Recognition of a Bacterial EVE Domain by a Nanobody

The nanobody covers a surface of this bacterial EVE domain-containing protein formed by the C-terminal helix, neighboring strands and nearby loops. Lysines and glutamates lie there among leucines and aromatic residues.

Target sequence: MNINKSYWLLKTEPNEYSWDNLTQETEAIWDGVRAPAAIKNIKQMKPGDLAFIYHTGKERNIIGIAEITSLPYLNPDNNELVFKLIALEKLPKAVTLKQIKESGMFVDWDLVRLPRLSVVPVDTKQWETILKWSKT

Starting nanobody: EVQLQESGGGLVQAGGSLRLSCAASGRTFIIPVVGWFRQAPGKEREFVAEIWLVLGDTYYADSVKGRFTISRDNAKNTVYLQMNSLKPEDTAVYYCAAITEASLRYGYWGQGTQVTVSS

Predicted complex (target, then binder):
């Protein structure tokens, strides 16, 4: 059985934890996720998976790319499901939720369908389209 | 960890054709973009063409539009550059290069293959 790399999108409020905060850490712990649908998605993560970092609030855009560096695990201090990641690269041009919605290409994507979902799966076509837009 | 190997270069008369190949190997085959660049003696490396491997989109430098075609063979993990109506000014070392799914820059480069177009 082939081990397939998965792609994710992680939402964060930049006033609480930004892309810049993530880049300042050698390796960060992603915490604070409690919604059952997001927890179900975290449980599918593997080291080597990639994630877009999405800034919520006023920005509503994809700002950068991170790598998942651990399996999900329970934080022994509070029994919270967490995982580790590192920042890899800031997008040359942020990709906005407005651009994603107006394209009409993403109507079935959970970023669009499920606005409250904070851990969102991304398929390969969605991943490559967003990379392409960030370069042009 | 991605290795790129060009082949297919050589000497050709003006007006002729060549097909270059770029074979990719390494830990991953998820390469969203493969491109071709060229460098003539005393000049800077310049973009020639690129292909987005999942989307299928292609882009060309103005100097080669209508003469060169970039394509892919997924079964062989290979990208091709078909060069038709070659001109002496196409003489250069041609490099293939790749962007990976985690990088937004061409970060992996082949060793290059010489194309010489005689008048």
């Amino acid at each position: 059985m082939n081990i397939n790399k998965s792609y994710w999108l992680l939402k964060t409020e930049p006033n609480e934890y930004s892309w810049d905060n993530l880049t300042q850490e050698t390796e960060a712990i992603w915490d604070g996720v409690r919604a059952p649908a997001a927890i179900k998605n975290i449980k599918q993560m593997k080291p080597g998976d990639l994630a877009f970092i999405y800034h919520t609030g006023k920005e509503r855009n994809i700002i950068g790319i991170a790598e998942i560096t651990s399996l999900p695990y329970l934080n022994p201090d509070n029994n919270e499901l967490v995982f580790k990641l590192i920042a890899l690269e800031k997008l040359p041009k942020a990709v906005t939720l407005k651009q994603i919605k107006e394209s009409g290409m993403f109507v079935d994507w959970d970023l669009v369908r499920l606005p409250r979902l904070s851990v969102v799966p991304v398929d390969t076509k969605q991943w490559e389209t967003i990379l392409k837009w960030s370069k042009t | 960890e991605v290795q790129l190997q060009e082949s297919g270069g050589g000497l050709v008369q003006a007006g002729g054709s060549l097909r270059l190949s770029c074979a990719a190997s390494g830990r991953t085959f998820i390469i969203p973009v493969v491109g071709w660049f060229r460098q003539a003696p005393g000049k800077e490396r310049e973009f020639v063409a690129e292909i987005w491997l999942v989307l299928g989109d292609t882009y060309y430098a103005d100097s080669v539009k209508g003469r060169f075609t970039i394509s892919r063979d997924n079964a062989k993990n290979t990208v091709y550059l078909q060069m038709n109506s070659l001109k002496p000014e196409d003489t250069a070392v041609y490099y293939c290069a790749a962007i990976t799914e985690a990088s937004l820059r061409y970060g992996y480069w082949g060793q290059g293959t010489q194309v010489t177009v005689s008048s």

Residues are numbered sequentially along each chain, not by an antibody scheme. All structures and changes in binding are computed, and none has been checked by experiment. Each mutant is compared with the parent, meaning the best design up to that point.

Mutant 1. Proline 32 to alanine alters a CDR1 residue that rests against Glu128 of the target helix. The mutation is computed to be favorable, and this mutant becomes the parent. Alanine only grazes Glu128, so the gain may come from relieved crowding or a freer backbone.

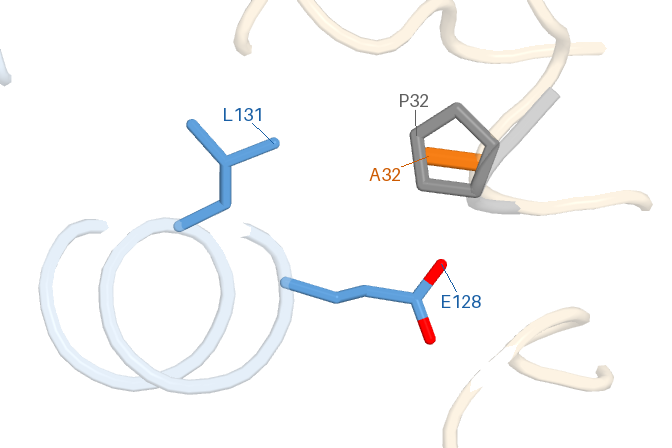
Proline 32 to alanine beside target Glu128 and Leu131, with the old side chain gray, the new one orange and target residues blue. In every panel, a dashed line is a polar contact in that particular model; the text goes by what most predictions agree on, which may be fewer bonds.

Mutant 2. Serine 103 to arginine enlarges a CDR3 residue in faint contact with target Glu89. The mutant is predicted to bind worse. Arginine lies against Glu89 but forms no salt bridge, and its bulk may be hard to accommodate.

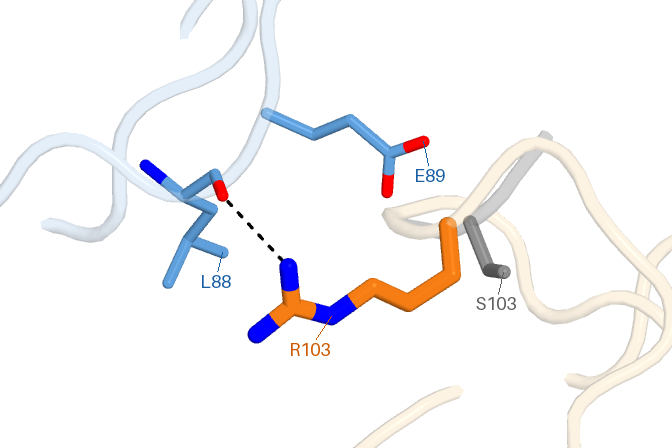
Serine 103 to arginine, with target Leu88 and Glu89.

Mutant 3. Arginine 27 to asparagine removes a CDR1 charge that has no lasting contact with the target. Predicted affinity decreases. Asparagine makes no lasting contact either. Elsewhere, binder Phe29 and Val54 reach target Asn2 and Met1, respectively, while Val54 leaves target Lys125. These shifts offer no clear explanation.

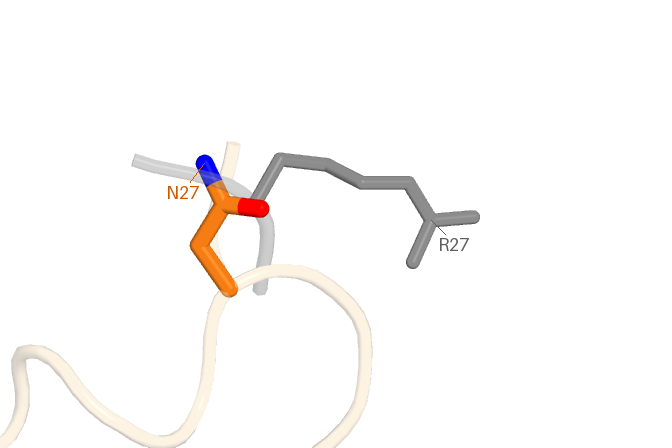
Arginine 27 to asparagine, with no target residue near enough to draw.

Mutant 4. Glutamate 101 to isoleucine replaces a CDR3 acid that forms a salt bridge with target Lys5, hydrogen-bonds to Tyr7 and packs against Tyr7 and Leu50. The mutant comes out behind in the prediction. The packing and a backbone hydrogen bond to target Trp127 survive, but the side chain's polar bonds are lost, which probably accounts for the decline. Binder Arg105 also loses its salt bridge to target Glu89.

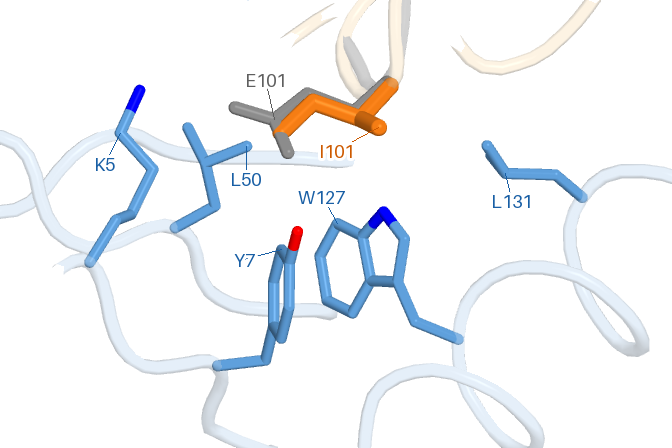
Glutamate 101 to isoleucine among target Lys5, Tyr7, Leu50, Trp127 and Leu131.

Mutant 5. Valine 54 to histidine changes a CDR2 residue seated on target Thr124, Lys125 and Glu128, with a backbone hydrogen bond to the last. The mutation is computed to be strongly unfavorable. Histidine adds a hydrogen bond to Glu128 but leaves Lys125, and binder Glu101 loses its hold on target Lys5 and Leu50. The larger ring seems to disturb the fit well beyond its own site.

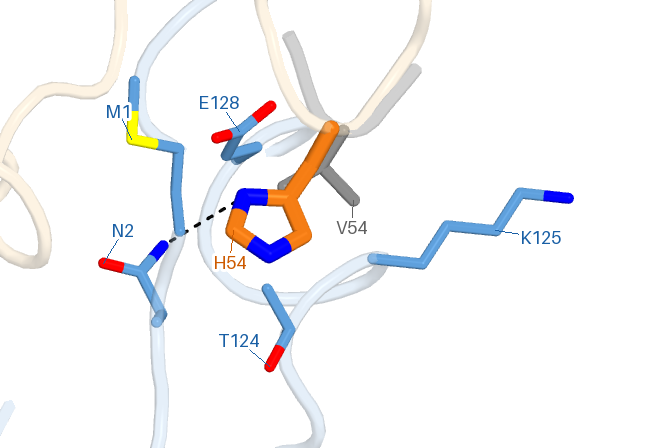
Valine 54 to histidine, with target Thr124, Lys125, Glu128 and the N-terminal Met1 and Asn2.

Mutant 6. Leucine 55 to methionine exchanges a CDR2 side chain lying against target Glu128 and Lys132. Predicted affinity is essentially unchanged, and the parent is kept. Methionine packs against target Lys125 instead and preserves the backbone hydrogen bond to Glu128, suggesting that a nonpolar chain of similar size serves equally well.

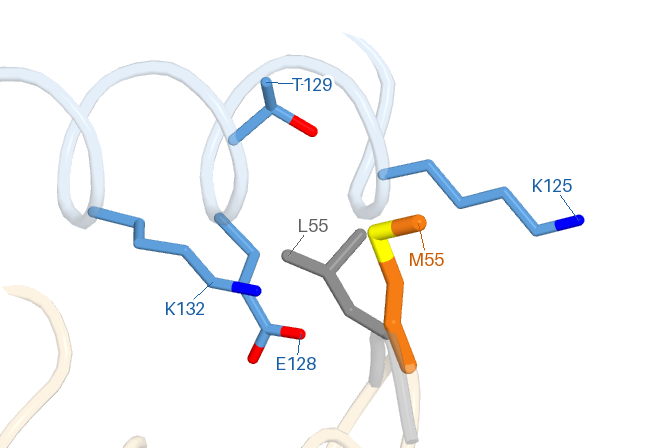
Leucine 55 to methionine near target Lys125, Glu128, Thr129 and Lys132.

Mutant 7. Alanine 32 to leucine enlarges the CDR1 residue that grazes target Glu128. The mutant is predicted to bind much worse. Leucine only brushes target Trp127, Glu128 and Leu131, although binder Tyr59 and Glu101 gain some packing. Since alanine outperforms both proline and leucine, room here is probably limited.

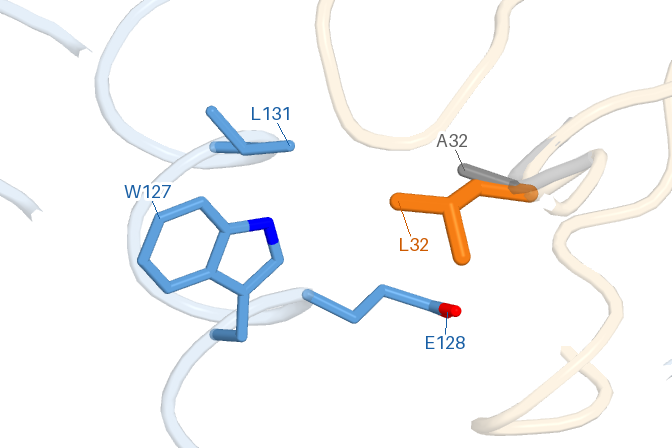
Alanine 32 to leucine beside target Trp127, Glu128 and Leu131.

Mutant 8. Serine 103 to asparagine puts an amide in place of the hydroxyl that lightly touches target Glu89. Predicted affinity decreases sharply. The contact remains just as faint and does not explain the loss. Together with the arginine mutant, this suggests that the CDR3 loop prefers a small residue here.

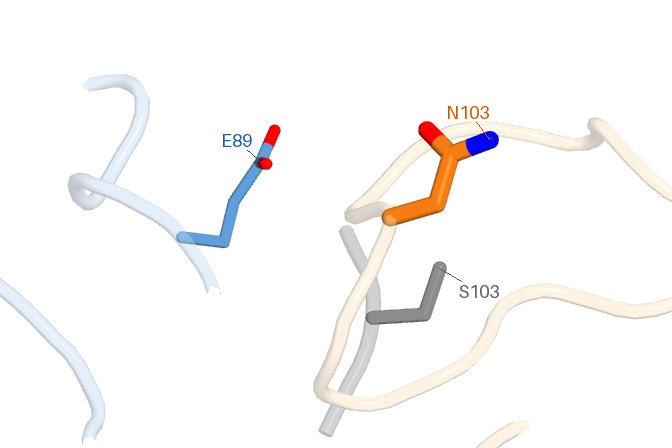
Serine 103 to asparagine next to target Glu89.

Mutant 9. Leucine 55 to lysine places a charge where the parent packs against target Glu128 and Lys132. This mutant comes out far behind in the prediction. Lysine keeps the backbone bond and adds a hydrogen bond to target Thr129, but the packing disappears. A positive charge is probably also unwelcome near the target's Lys125 and Lys132.

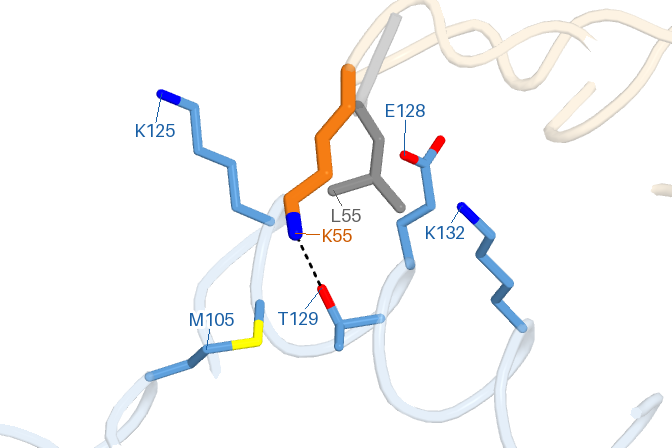
Leucine 55 to lysine, with target Met105, Lys125, Glu128, Thr129 and Lys132.

Mutant 10. Tryptophan 52 to arginine replaces the CDR2 ring that spans target Glu128, Leu131, Lys132 and Lys135. The mutation is computed to be highly unfavorable. No reliable binding arrangement emerges, so new contacts cannot be assigned. Presumably arginine cannot reproduce the broad nonpolar face of the indole and is repelled by the lysines.

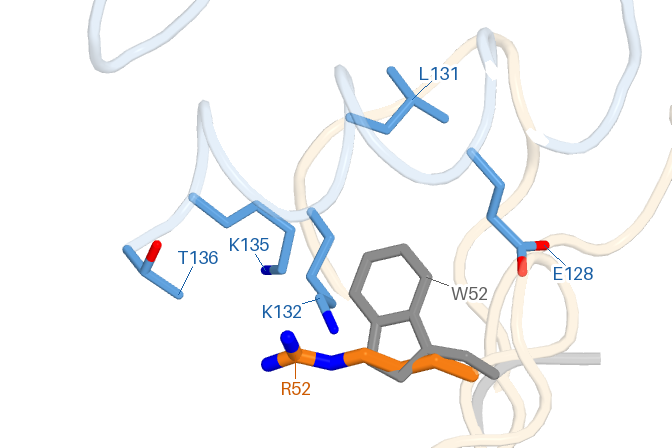
Tryptophan 52 to arginine, overlaid on the parent's pose, with target Glu128, Leu131, Lys132, Lys135 and Thr136.

Mutant 11. Glutamate 101 to aspartate shortens the CDR3 acid that engages target Lys5, Tyr7, Leu50 and Trp127. Predicted affinity increases, and the mutation is carried forward with Ala32. Aspartate retains all of these interactions, and binder Ser103 gains a hydrogen bond to target Glu89. The shorter chain may let the loop settle more snugly.

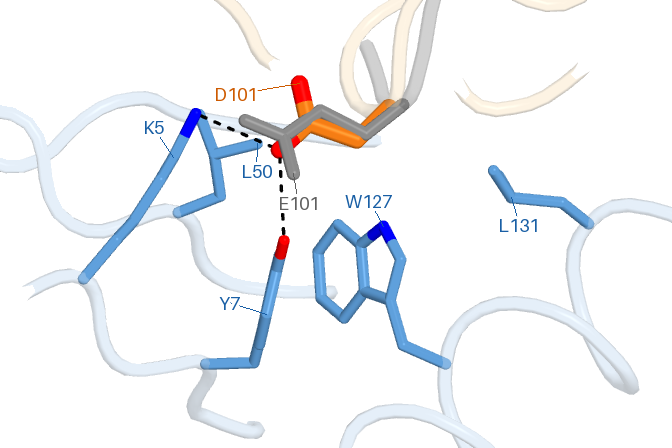
Glutamate 101 to aspartate among target Lys5, Tyr7, Leu50, Trp127 and Leu131.

Mutant 12. Tyrosine 59 to histidine alters a CDR2 residue that hydrogen-bonds to target Lys132. The mutant comes out level in the prediction, so the parent stands. Histidine scarcely reaches the lysine. The lost bond appears to be worth little, perhaps because binder Asp57 also pairs with Lys132.

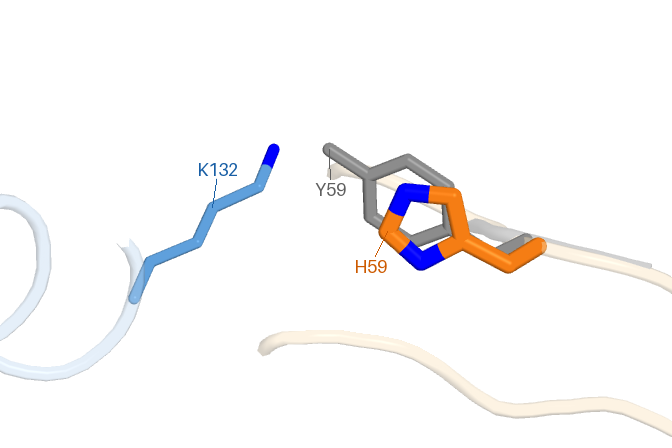
Tyrosine 59 to histidine beside target Lys132.

Mutant 13. Leucine 55 to tyrosine introduces a ring where the current parent rests on target Lys125, Glu128 and Lys132. The mutant is predicted to bind worse. Tyrosine keeps the backbone bond but no longer packs against Lys132, while binder Val54 and Ile99 lose target Thr124 and Lys135, respectively. The rigid ring probably fits the helix less well than leucine or methionine.

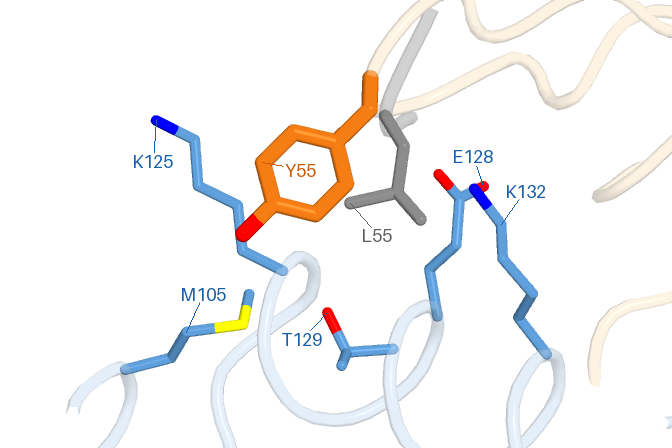
Leucine 55 to tyrosine, with target Met105, Lys125, Glu128, Thr129 and Lys132.

Mutant 14. Aspartate 101 to phenylalanine replaces the CDR3 carboxylate bonded to target Lys5 and Tyr7. The mutation is computed to be unfavorable. The ring packs against target Tyr7, Trp127 and Glu128 and the backbone bond persists, but the salt bridge and side-chain hydrogen bond vanish amid other shifts in contact. As with isoleucine, nonpolar packing seems a poor substitute for the acid.

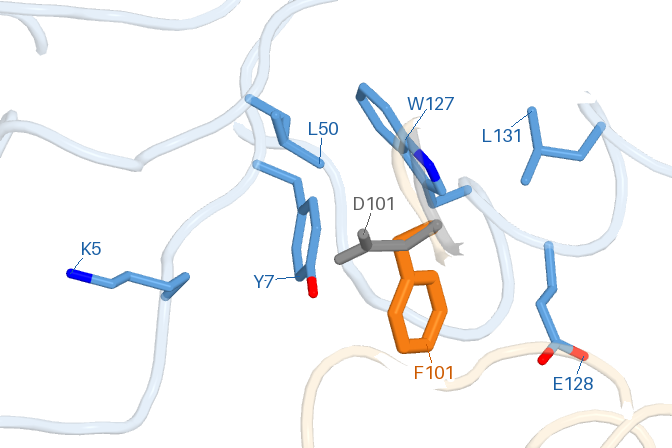
Aspartate 101 to phenylalanine among target Lys5, Tyr7, Leu50, Trp127, Glu128 and Leu131.

Mutant 15. Arginine 105 to glycine removes a CDR3 side chain that forms a salt bridge with target Glu89. Predicted affinity decreases. Glycine merely skims target Lys135, and binder Ser103 also loses its bond to Glu89. The likely cost is this lost polar anchoring, perhaps compounded by a more flexible loop.

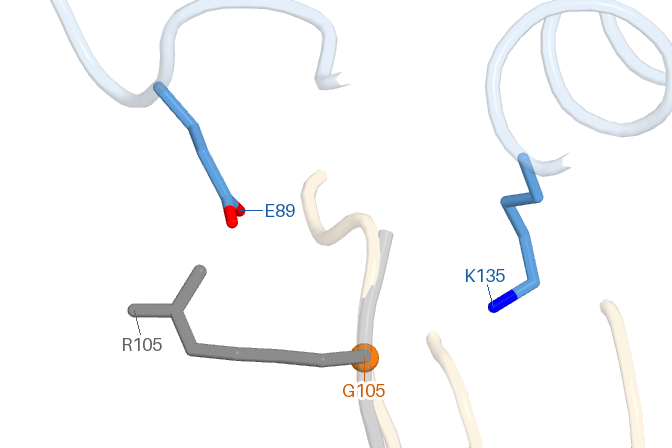
Arginine 105 to glycine, with target Glu89 and Lys135.

Mutant 16. Threonine 100 to serine trims a methyl group from a CDR3 residue in marginal contact with target Leu131. The mutant comes out ahead in the prediction and becomes the parent. Serine has no persistent target contact, but target Lys135 gives up packing against binder Leu104 and gains a salt bridge to binder Glu50. The benefit is therefore probably indirect.

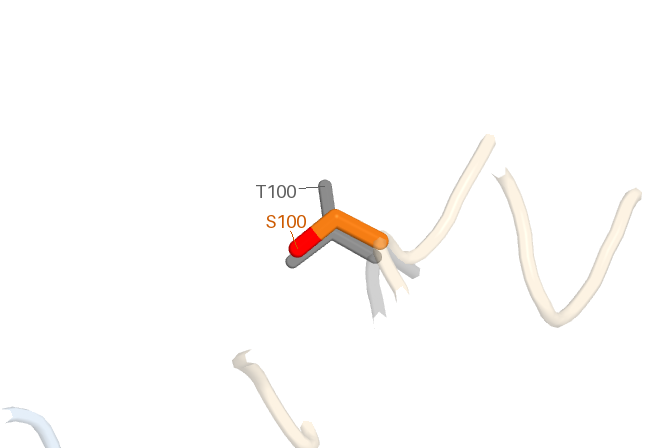
Threonine 100 to serine, with no target residue close enough to show.

The best design combines proline 32 to alanine, threonine 100 to serine and glutamate 101 to aspartate. It is predicted to bind far better than the starting nanobody, with a confidently modelled interface.

Final nanobody: EVQLQESGGGLVQAGGSLRLSCAASGRTFIIAVVGWFRQAPGKEREFVAEIWLVLGDTYYADSVKGRFTISRDNAKNTVYLQMNSLKPEDTAVYYCAAISDASLRYGYWGQGTQVTVSS

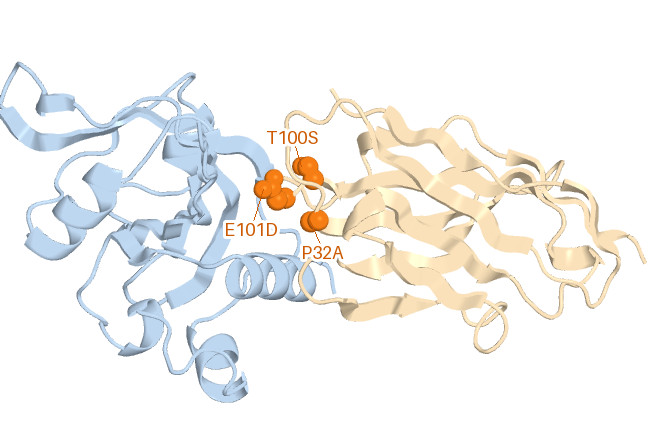
The final complex, with the target pale blue, the binder pale orange and side chains that differ from the start as orange spheres.

Against the target helix, the predictions favor tryptophan at binder position 52, compact valine at 54 and leucine or methionine at 55, with the backbones of 54 and 55 bonding to target Glu128. Binder Leu104 adds nonpolar contact with target Pro92 and Leu131. Around this packing, they favor complementary charges: an acid at binder position 101, preferably aspartate, for target Lys5 and Tyr7, and arginine at 105 for target Glu89. Binder Glu50 and Asp57 pair with target Lys135 and Lys132, though neither acid is tested by mutation.

Small residues are preferred at binder positions 32, 100 and 103, while 59 tolerates histidine and 27 does better as arginine than asparagine. The predictions argue against added bulk at 32, 54 and 103, positive charge at 52 and 55, tyrosine at 55 and nonpolar replacements at 101. All the retained mutations make a side chain smaller, which suggests that this surface rewards an uncrowded fit with its charge pairs intact.